# Antibody Fv variants against a DUF2188 domain-containing protein

The target was a DUF2188 domain-containing protein from unclassified Betaproteobacteria.

Target sequence: MAGSAPLLSVAPTKDGVWQVNERGPSRMAVAYFPSKWGAMRHAVRVAKAKRRCRVAVLEDDGRVRLSRDYDNPDPSEVEIP

Starting Fv, numbered sequentially along each chain: VH: QVQLQQPGAELVKPGASVKLSCKASGYSFTGYYMNWVKQRPGQGLEWIGNIYPLFGSTHYNEKFKNKATLTVDTSSSTAYMQLSSLTSDDSAVYYCANGNGGLDYWGQGTLVTVSA VL: DIVMTQAAPSVPVTPGESVSISCRSSKSLLHSSGLTLLYWFLQRPGQSPQLLIYRASKRNSGVPDRFSGSGSGTAFTLRISRVEAEDVGVYYCLQDLELPFTFGAGTKLELK

The predicted pose of the binder on its target:
């Protein structure tokens, strides 16, 4: 079976505007950002708030350029020596 | 160039179901929402819902939540809409449309006629 | 649901004249990104809708410059200068700010 499906996508739209889409139901249709880096910053922030999250970054034609996995263990589970 | 190919017509009986297809080409299918729009004869446009092929995630207009089911087959770059429990109110042209910040590209539409 | 209102169901026009088509939304279409999520479509007789204007004021690729969009917030206008016979059809506005996406009822541009 394939690994986990992405939970977030970061994709370009017209005129240098980017969107971030999250798997699952949403009350708002699209999160828009005026730059790729703003969109990426937002996606990484959301991904780091989740226990596990795969982020797909897309090309202009909709093809997945790369995927990144975030595994963020609960800080309360970390033991300090 | 982006193309969305839909069959031209479907003739179906009341109470049956129909599965409409929309075959995409000229772009990578997975990264853009595919939308479905209804237009009754002589009437305006009504958004049914959409699907994001990368996730398989759907959004439905509440009006169509119990009528339409949206799916995709990413291996064939084809989106589907199944319409269930057909009545004469379902007779319409159904469009698929996609785009990267609007409905840039439209299929030619499938005319569904529900007739006893 | 955001209600999109096109008050005029039809507008008669003579080729060469200029015309404006109005659309109002029940809620501001200004997104937090600064984009205004309003779109204009033309459906010519027997054809699929085609995108004319996106984000309130930007012409889609291949759309002649006699088409222009303006407006903000809740009030929007499509202007067509020097109307040509091929411009006849039904014009729709659309919002994609909130689900469900909603169209106006359409304004039919007819030759006198």
């Amino acid at each position: 079976m394939a690994g986990s499906a992405p939970l977030l996508s970061v994709a370009p739209t017209k005129d240098g505007v980017w969107q971030v889409n999250e798997r699952g139901p949403s009350r708002m249709a699209v999160a828009y950002f005026p730059s790729k880096w703003g969109a990426m910053r937002h996606a990484v922030r959301v991904a780091k708030a989740k226990r596990r999250c795969r982020v797909a970054v897309l090309e202009d034609d909709g093809r997945v350029r790369l995927s990144r996995d975030y595994d963020n263990p609960d800080p309360s589970e970390v033991e300090i020596p | 160039q982006v193309q969305l190919q839909q069959p031209g017509a479907e003739l179906v009986k009341p109470g049956a179901s129909v599965k409409l297809s929309c075959k995409a080409s000229g772009y990578s299918f997975t990264g853009y929402y595919m939308n479905w729009v209804k237009q009754r004869p002589g009437q305006g446009l009504e958004w049914i819902g959409n699907i994001y092929p990368l996730f398989g995630s759907t959004h439905y207009n509440e009006k169509f939540k119990n009528k339409a089911t949206l799916t995709v087959d990413t291996s064939s770059s084809t989106a589907y809409m199944q319409l269930s429990s057909l009545t004469s109110d379902d007779s319409a042209v159904y469009y698929c449309a996609n785009g990267n910040g609007g409905l840039d590209y439209w299929g030619q539409g499938t005319l569904v006629t529900v007739s006893a | 649901d955001i209600v999109m209102t096109q008050a005029a169901p039809s507008v008669p026009v003579t080729p060469g004249e200029s015309v404006s088509i109005s659309c109002r939304s029940s809620k501001s279409l200004l997104h937090s990104s600064g984009l205004t999520l309003l779109y204009w479509f033309l459906q010519r007789p027997g054809q699929s809708p085609q995108l004319l204007i996106y984000r309130a004021s930007k012409r889609n690729s291949g759309v002649p410059d006699r088409f222009s969009g303006s407006g903000s917030g809740t009030a929007f206008t499509l202007r067509i200068s020097r109307v040509e016979a091929e411009d006849v059809g039904v014009y729709y506005c659309l919002q994609d700010l909130e689900l469900p996406f909603t169209f106006g009822a359409g304004t039919k541009l007819e030759l006198k």

All structures and outcomes here came from computation, and no affinity was measured.

## Heavy-chain F55Y and N100L

Heavy-chain F55 lay against target P6–S9 and N21–R23, and heavy-chain N100 against target T13. With the starting design as the incumbent, F55Y with N100L lowered predicted affinity. No reliable pose emerged to implicate either edit.

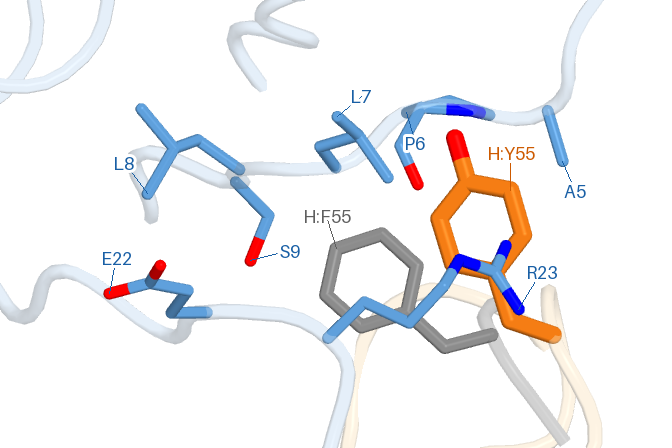
Heavy-chain F55Y, overlaid on the earlier pose near target P6–S9 and R23, with the old side chain gray, the new orange and the target blue. Dashes in these pictures mark polar contacts in a single prediction; the text counts only contacts that most of the models share.

## Heavy-chain Y32D and light-chain L97I

Heavy-chain Y32 hydrogen-bonded to the target D60 backbone and touched G62; light-chain L97 grazed target M28 and A29. The Y32D/L97I variant was affinity-neutral in the prediction and was not kept. The isoleucine still grazed A29. New hydrogen bonds, from the aspartate to target Q19 and from neighbouring residues to target G62 and N21, may have offset the tyrosine's loss.

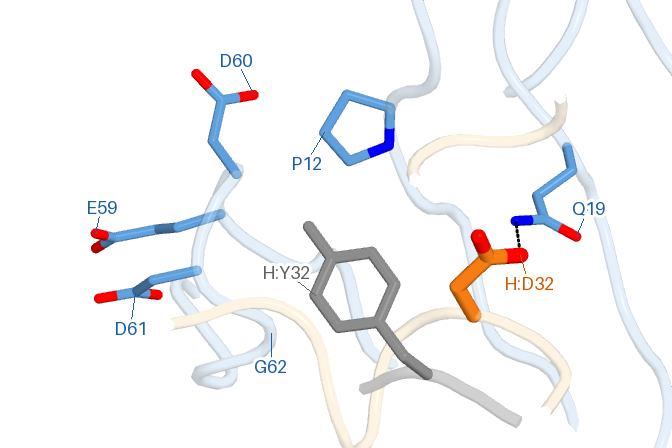
Heavy-chain Y32D with target Q19 and D60–G62.

## Heavy-chain G31Y and light-chain L37I

Heavy-chain G31 skimmed target L58 and G62, while light-chain L37 rested on target Y32. After G31Y and L37I, the complex was predicted to form far less readily. The pose was too uncertain to show why.

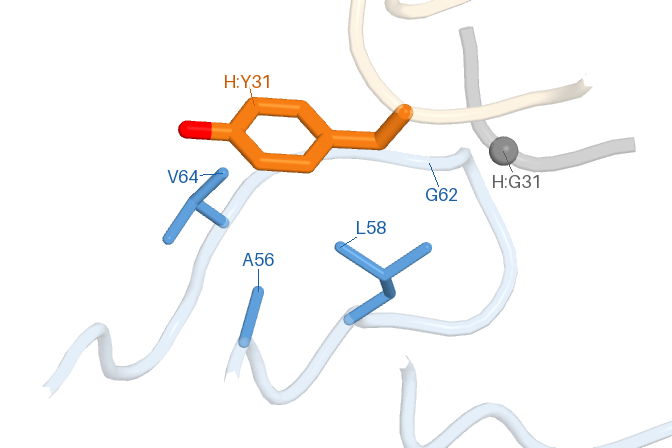
Heavy-chain G31Y with target L58, G62 and V64.

## Heavy-chain L54A and F55Y

Heavy-chain L54 lightly touched target S9, A56, L58 and V64, beside the broad contact of heavy-chain F55. Relative to the incumbent, L54A with F55Y sharply lowered predicted affinity. No dependable pose resulted, though both edits reduced hydrophobic character, which may matter here.

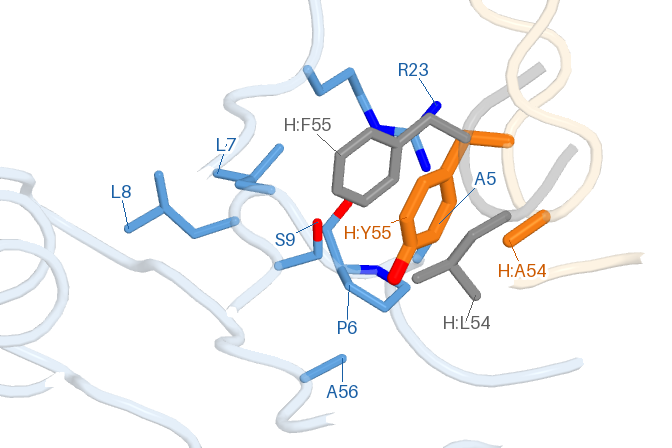
Heavy-chain L54A and F55Y, overlaid on the earlier pose near target P6–S9 and A56.

## Light-chain S33R

Light-chain S33, in CDR-L1, sat against target Y32. S33R was predicted to enhance affinity and became the incumbent. The arginine lay against target F33 and P34 without a salt bridge, suggesting that reach mattered more than charge. Elsewhere, heavy-chain Y32 moved its hydrogen bond from the target D60 backbone to that of P12, and light-chain H31 stopped packing against target Y32.

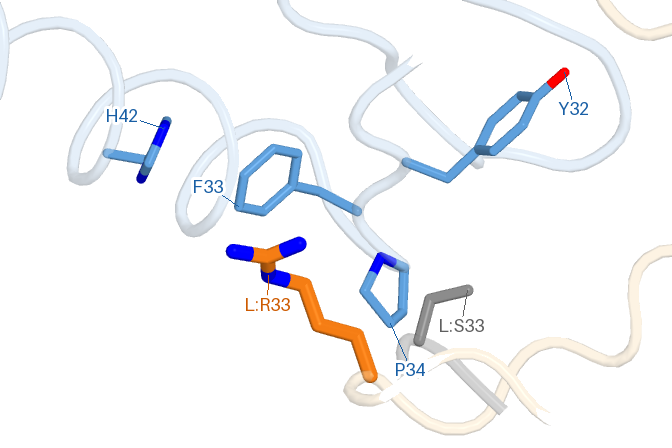
Light-chain S33R with target Y32, F33 and P34.

## Heavy-chain Y32L and Y33H

Heavy-chain Y32 now touched target A11 and G62 besides bonding to P12, and heavy-chain Y33 met target V30. With Y32L and Y33H, the complex was expected to form more readily, and both edits were carried forward. The leucine made no stable contact and the histidine only brushed target N21, but heavy-chain N100 gained a hydrogen bond to the target D60 backbone. Smaller side chains perhaps let the loops settle better, although neither edit was tested alone.

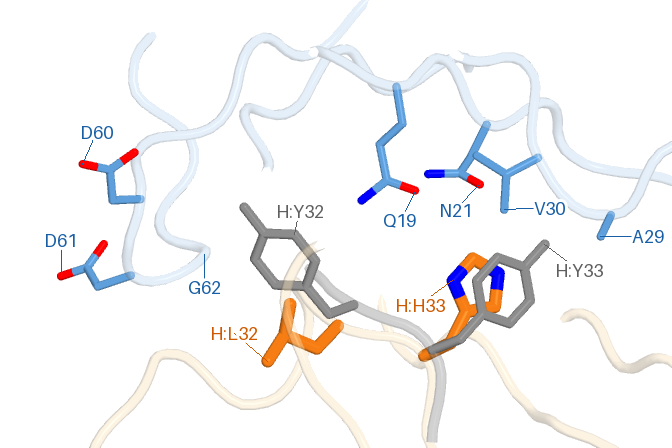
Heavy-chain Y32L and Y33H with target N21, V30 and D60–G62.

## Light-chain L99F and F101Y

Light-chain L99 and F101, in CDR-L3, both contacted target A29. Against the incumbent, L99F with F101Y raised predicted affinity, and the pair was retained. Both rings met A29, and light-chain F99 and E98 also packed against target M28. Backbone-to-backbone hydrogen bonds appeared from light-chain F99 to target R27 and from light-chain L97 to target A29. Together, the edits probably aligned the two loops more closely.

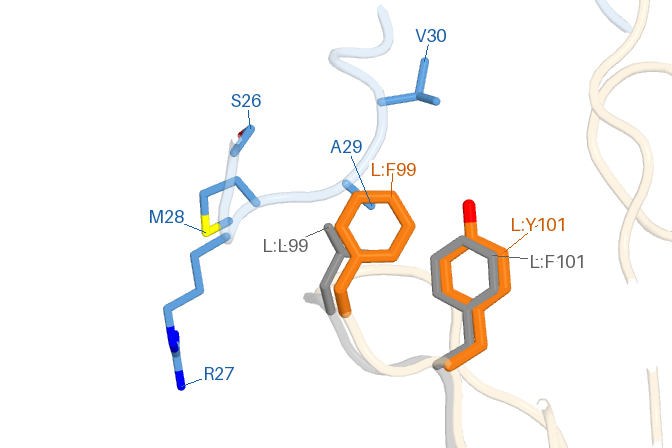
Light-chain L99F and F101Y with target S26–V30.

## Light-chain K58G

Light-chain K58, in CDR-L2, made only glancing contact with target D15. K58G was computed to be affinity-neutral and was not adopted. Glycine had no lasting target contact, so the lysine apparently contributed little despite the nearby opposite charge.

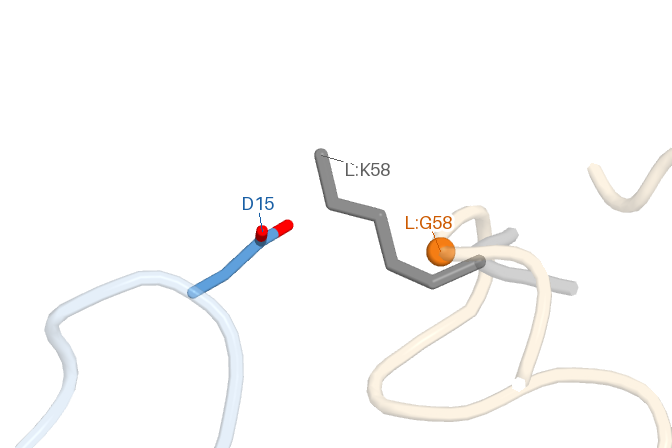
Light-chain K58G with target D15.

## Light-chain Y54W

Light-chain Y54, a framework residue, lay against target K14 and D15 and hydrogen-bonded to D15. With Y54W, the modelled complex formed less readily. Tryptophan preserved the packing but not the hydrogen bond, and light-chain R55 lost its bond to the target K14 backbone. A new salt bridge from light-chain K58 to D15 did not compensate, suggesting that this polar patch suited tyrosine's hydroxyl and smaller ring.

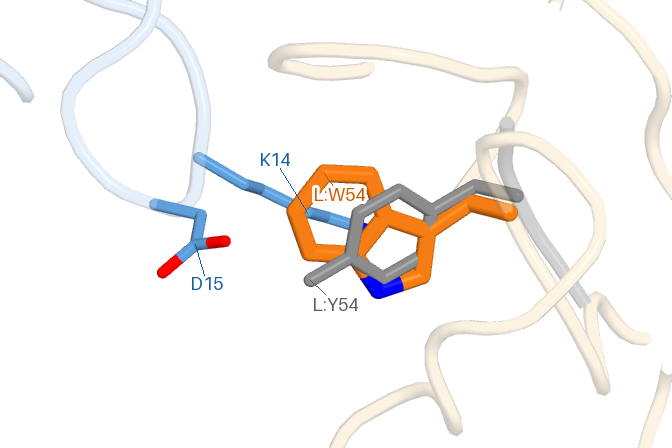
Light-chain Y54W with target K14 and D15.

## Heavy-chain F55Q and light-chain K58Y

Heavy-chain F55 still spanned target P6–S9 and N21–R23, and light-chain K58 grazed target D15. F55Q with K58Y reduced predicted affinity below the incumbent's. Glutamine hydrogen-bonded to the target L7 and N21 backbones but packed only against L7, while the tyrosine remained peripheral. The polar bonds probably could not replace the phenyl ring's coverage.

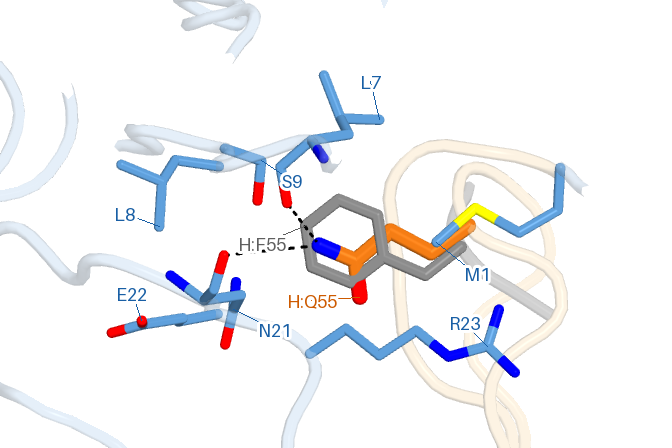
Heavy-chain F55Q with target L7–S9 and N21–R23.

## Heavy-chain G101R and light-chain Y54E

Heavy-chain G101, in CDR-H3, skimmed target T13, K14 and Y32; light-chain Y54 engaged target K14 and D15. The G101R/Y54E variant was predicted to be strongly affinity-reducing. No trustworthy pose was obtained, but arginine near K14 and glutamate near D15 could each have brought like charges together.

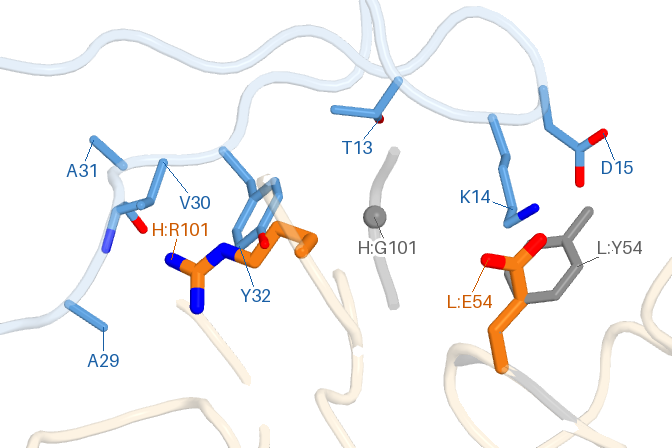
Heavy-chain G101R and light-chain Y54E, overlaid on the earlier pose near target T13–D15 and Y32.

## Heavy-chain G31Y and light-chain K58N

Heavy-chain G31 lay at the edge of target L58 and G62, and light-chain K58 at the edge of target D15. Given G31Y and K58N, the complex was expected to form much less readily. The asparagine still grazed D15. The tyrosine reached target L58 and V64, but heavy-chain S28 lost its backbone hydrogen bond to target D61 and its contact with R63, and heavy-chain L54 lost target L58. Since removing the lysine had been tolerated, crowding by the tyrosine was the likelier cause.

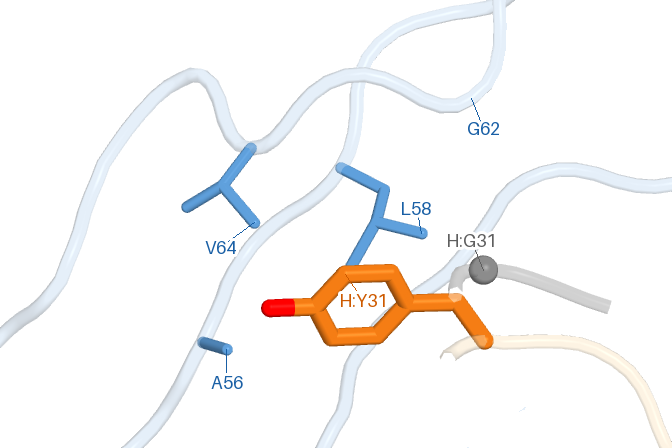
Heavy-chain G31Y with target L58, G62 and V64.

## Heavy-chain Y52T and F55T

Heavy-chain Y52 hydrogen-bonded to target S9 and touched S9 and N21, next to heavy-chain F55 in CDR-H2. Y52T with F55T left predicted affinity far below the incumbent's. The complex could not be modelled confidently; short threonines presumably failed to cover the surface that the rings had occupied.

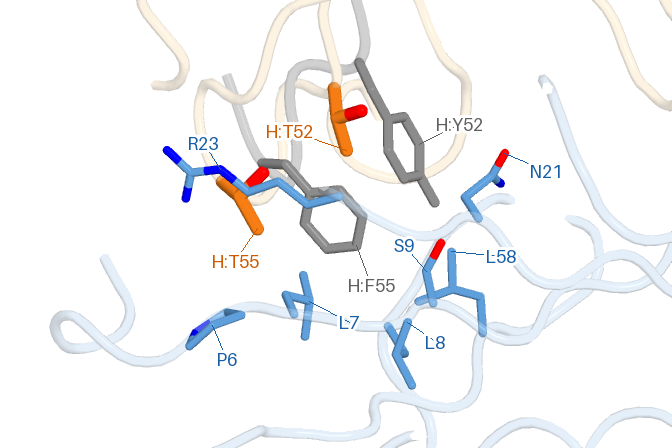
Heavy-chain Y52T and F55T with target P6–S9, N21 and R23.

## Heavy-chain H33W and F55Y

Heavy-chain H33 brushed target N21, which heavy-chain F55 also contacted within its wider patch. In the model, H33W/F55Y was a strongly affinity-reducing variant. Tryptophan hydrogen-bonded to N21, and both new rings reached target M28. Tyrosine bonded to the target L8 backbone but gave up P6 and N21–R23, while heavy-chain Y52 and L54 also lost packing. The added bulk may have displaced CDR-H2.

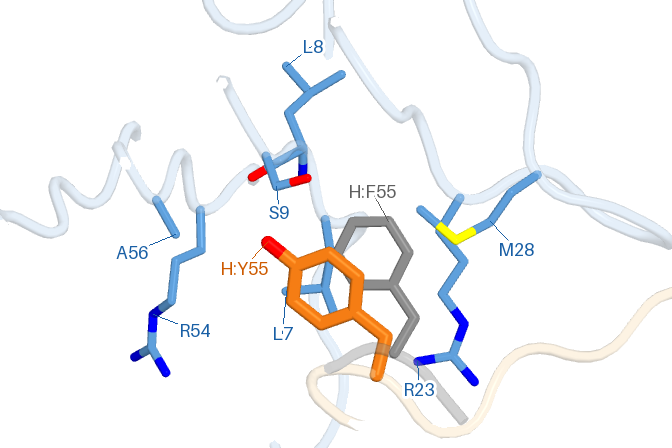
Heavy-chain F55Y with target L7–S9, R23 and M28.

## Heavy-chain G31A

Heavy-chain G31, in CDR-H1, only just reached target L58 and G62. With G31A alone, the complex was predicted to form less readily. Alanine packed against G62, yet heavy-chain S28 again lost target D61 and R63, and heavy-chain L54 lost target L58. Even a methyl group appeared to disturb a fit that relied on glycine's size or backbone flexibility.

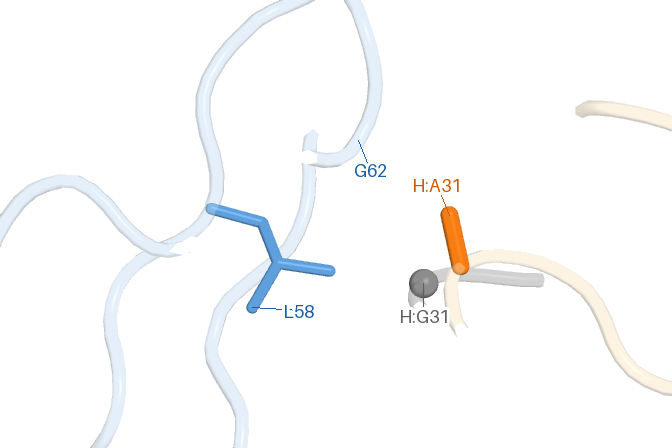
Heavy-chain G31A with target L58 and G62.

## Heavy-chain H59S and light-chain L35I

Heavy-chain H59 grazed target G24 and S26; light-chain L35 rested on target V17 and Y32. H59S with L35I kept predicted affinity near baseline, and the incumbent stayed. Serine brushed target M28, and isoleucine extended its contacts to target F33 and P34, while light-chain E98 lost M28. These shifts may have cancelled out.

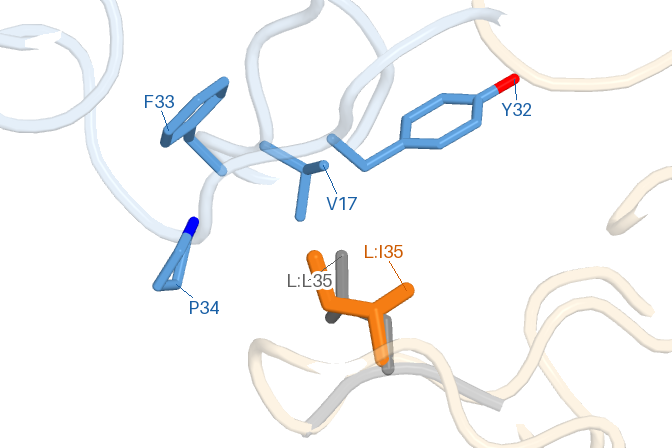
Light-chain L35I with target V17 and Y32–P34.

## Heavy-chain G101S and light-chain L37F

Heavy-chain G101 lay close to target T13, K14 and Y32, with light-chain L37 also against Y32. The G101S/L37F variant was computed to be affinity-reducing. Serine met K14 and phenylalanine met Y32, but hydrogen bonds were lost between light-chain D96 and target Y32 and between heavy-chain N100 and target D60. Either larger side chain could have unsettled these neighbours.

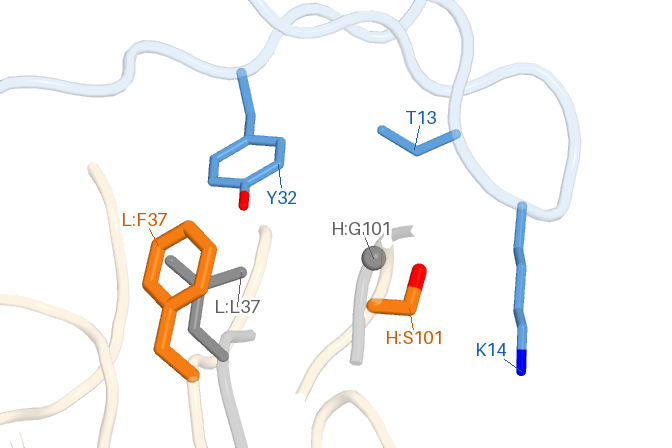
Heavy-chain G101S and light-chain L37F with target T13, K14 and Y32.

## Heavy-chain G31D and light-chain Y39S

Heavy-chain G31 bordered target L58 and G62, and light-chain Y39 lightly touched target Y32. After G31D and Y39S, the complex was expected to form far less readily. No reliable pose separated the edits, though the result fitted the apparent lack of room at heavy-chain position 31.

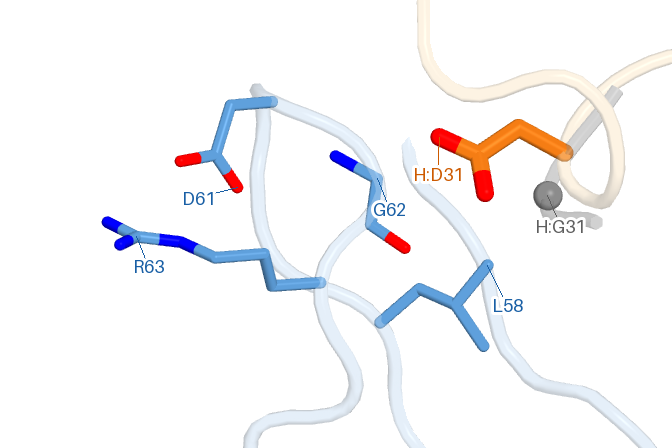
Heavy-chain G31D with target L58 and D61–R63.

## Best design and target preferences

The best design carried heavy-chain Y32L and Y33H with light-chain S33R, L99F and F101Y. It was predicted to bind far better than the start, with moderate confidence in its interface.

Final sequence: VH: QVQLQQPGAELVKPGASVKLSCKASGYSFTGLHMNWVKQRPGQGLEWIGNIYPLFGSTHYNEKFKNKATLTVDTSSSTAYMQLSSLTSDDSAVYYCANGNGGLDYWGQGTLVTVSA VL: DIVMTQAAPSVPVTPGESVSISCRSSKSLLHSRGLTLLYWFLQRPGQSPQLLIYRASKRNSGVPDRFSGSGSGTAFTLRISRVEAEDVGVYYCLQDLEFPYTFGAGTKLELK

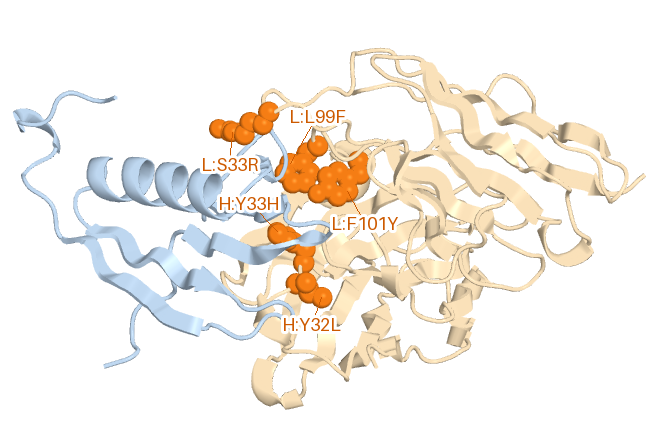
The final complex, with the target pale blue, the binder pale orange and the changed side chains as orange spheres.

On the heavy chain, the predictions favored phenylalanine at 55 across target P6–S9 and N21–R23, flanked by Y52 and hydrophobic L54. Every variant replacing F55 fared worse, although each included another edit. Glycine was preferred at 31, apparently preserving the bond from heavy-chain S28 to target D61, and the smaller L32/H33 pair was preferred to tyrosines. Heavy-chain N100 bonded to target D60, and heavy-chain D104 paired with target K14.

On the light chain, the predictions favored a long side chain at 33 to reach target F33 and P34, and the aromatic F99/Y101 pair with backbone pairing along target R27–A29. Light-chain Y54, R55 and N60 supplied hydrogen bonds around target T13–D15, while light-chain H31, L35, L37 and D96 surrounded target Y32. Light-chain position 58 could lose its side chain.

The predictions argued against any side chain at heavy-chain 31 and against replacing light-chain Y54. On the weaker evidence of paired edits, they also disfavored polar substitutes for heavy-chain F55, enlarging heavy-chain G101 and replacing light-chain L37.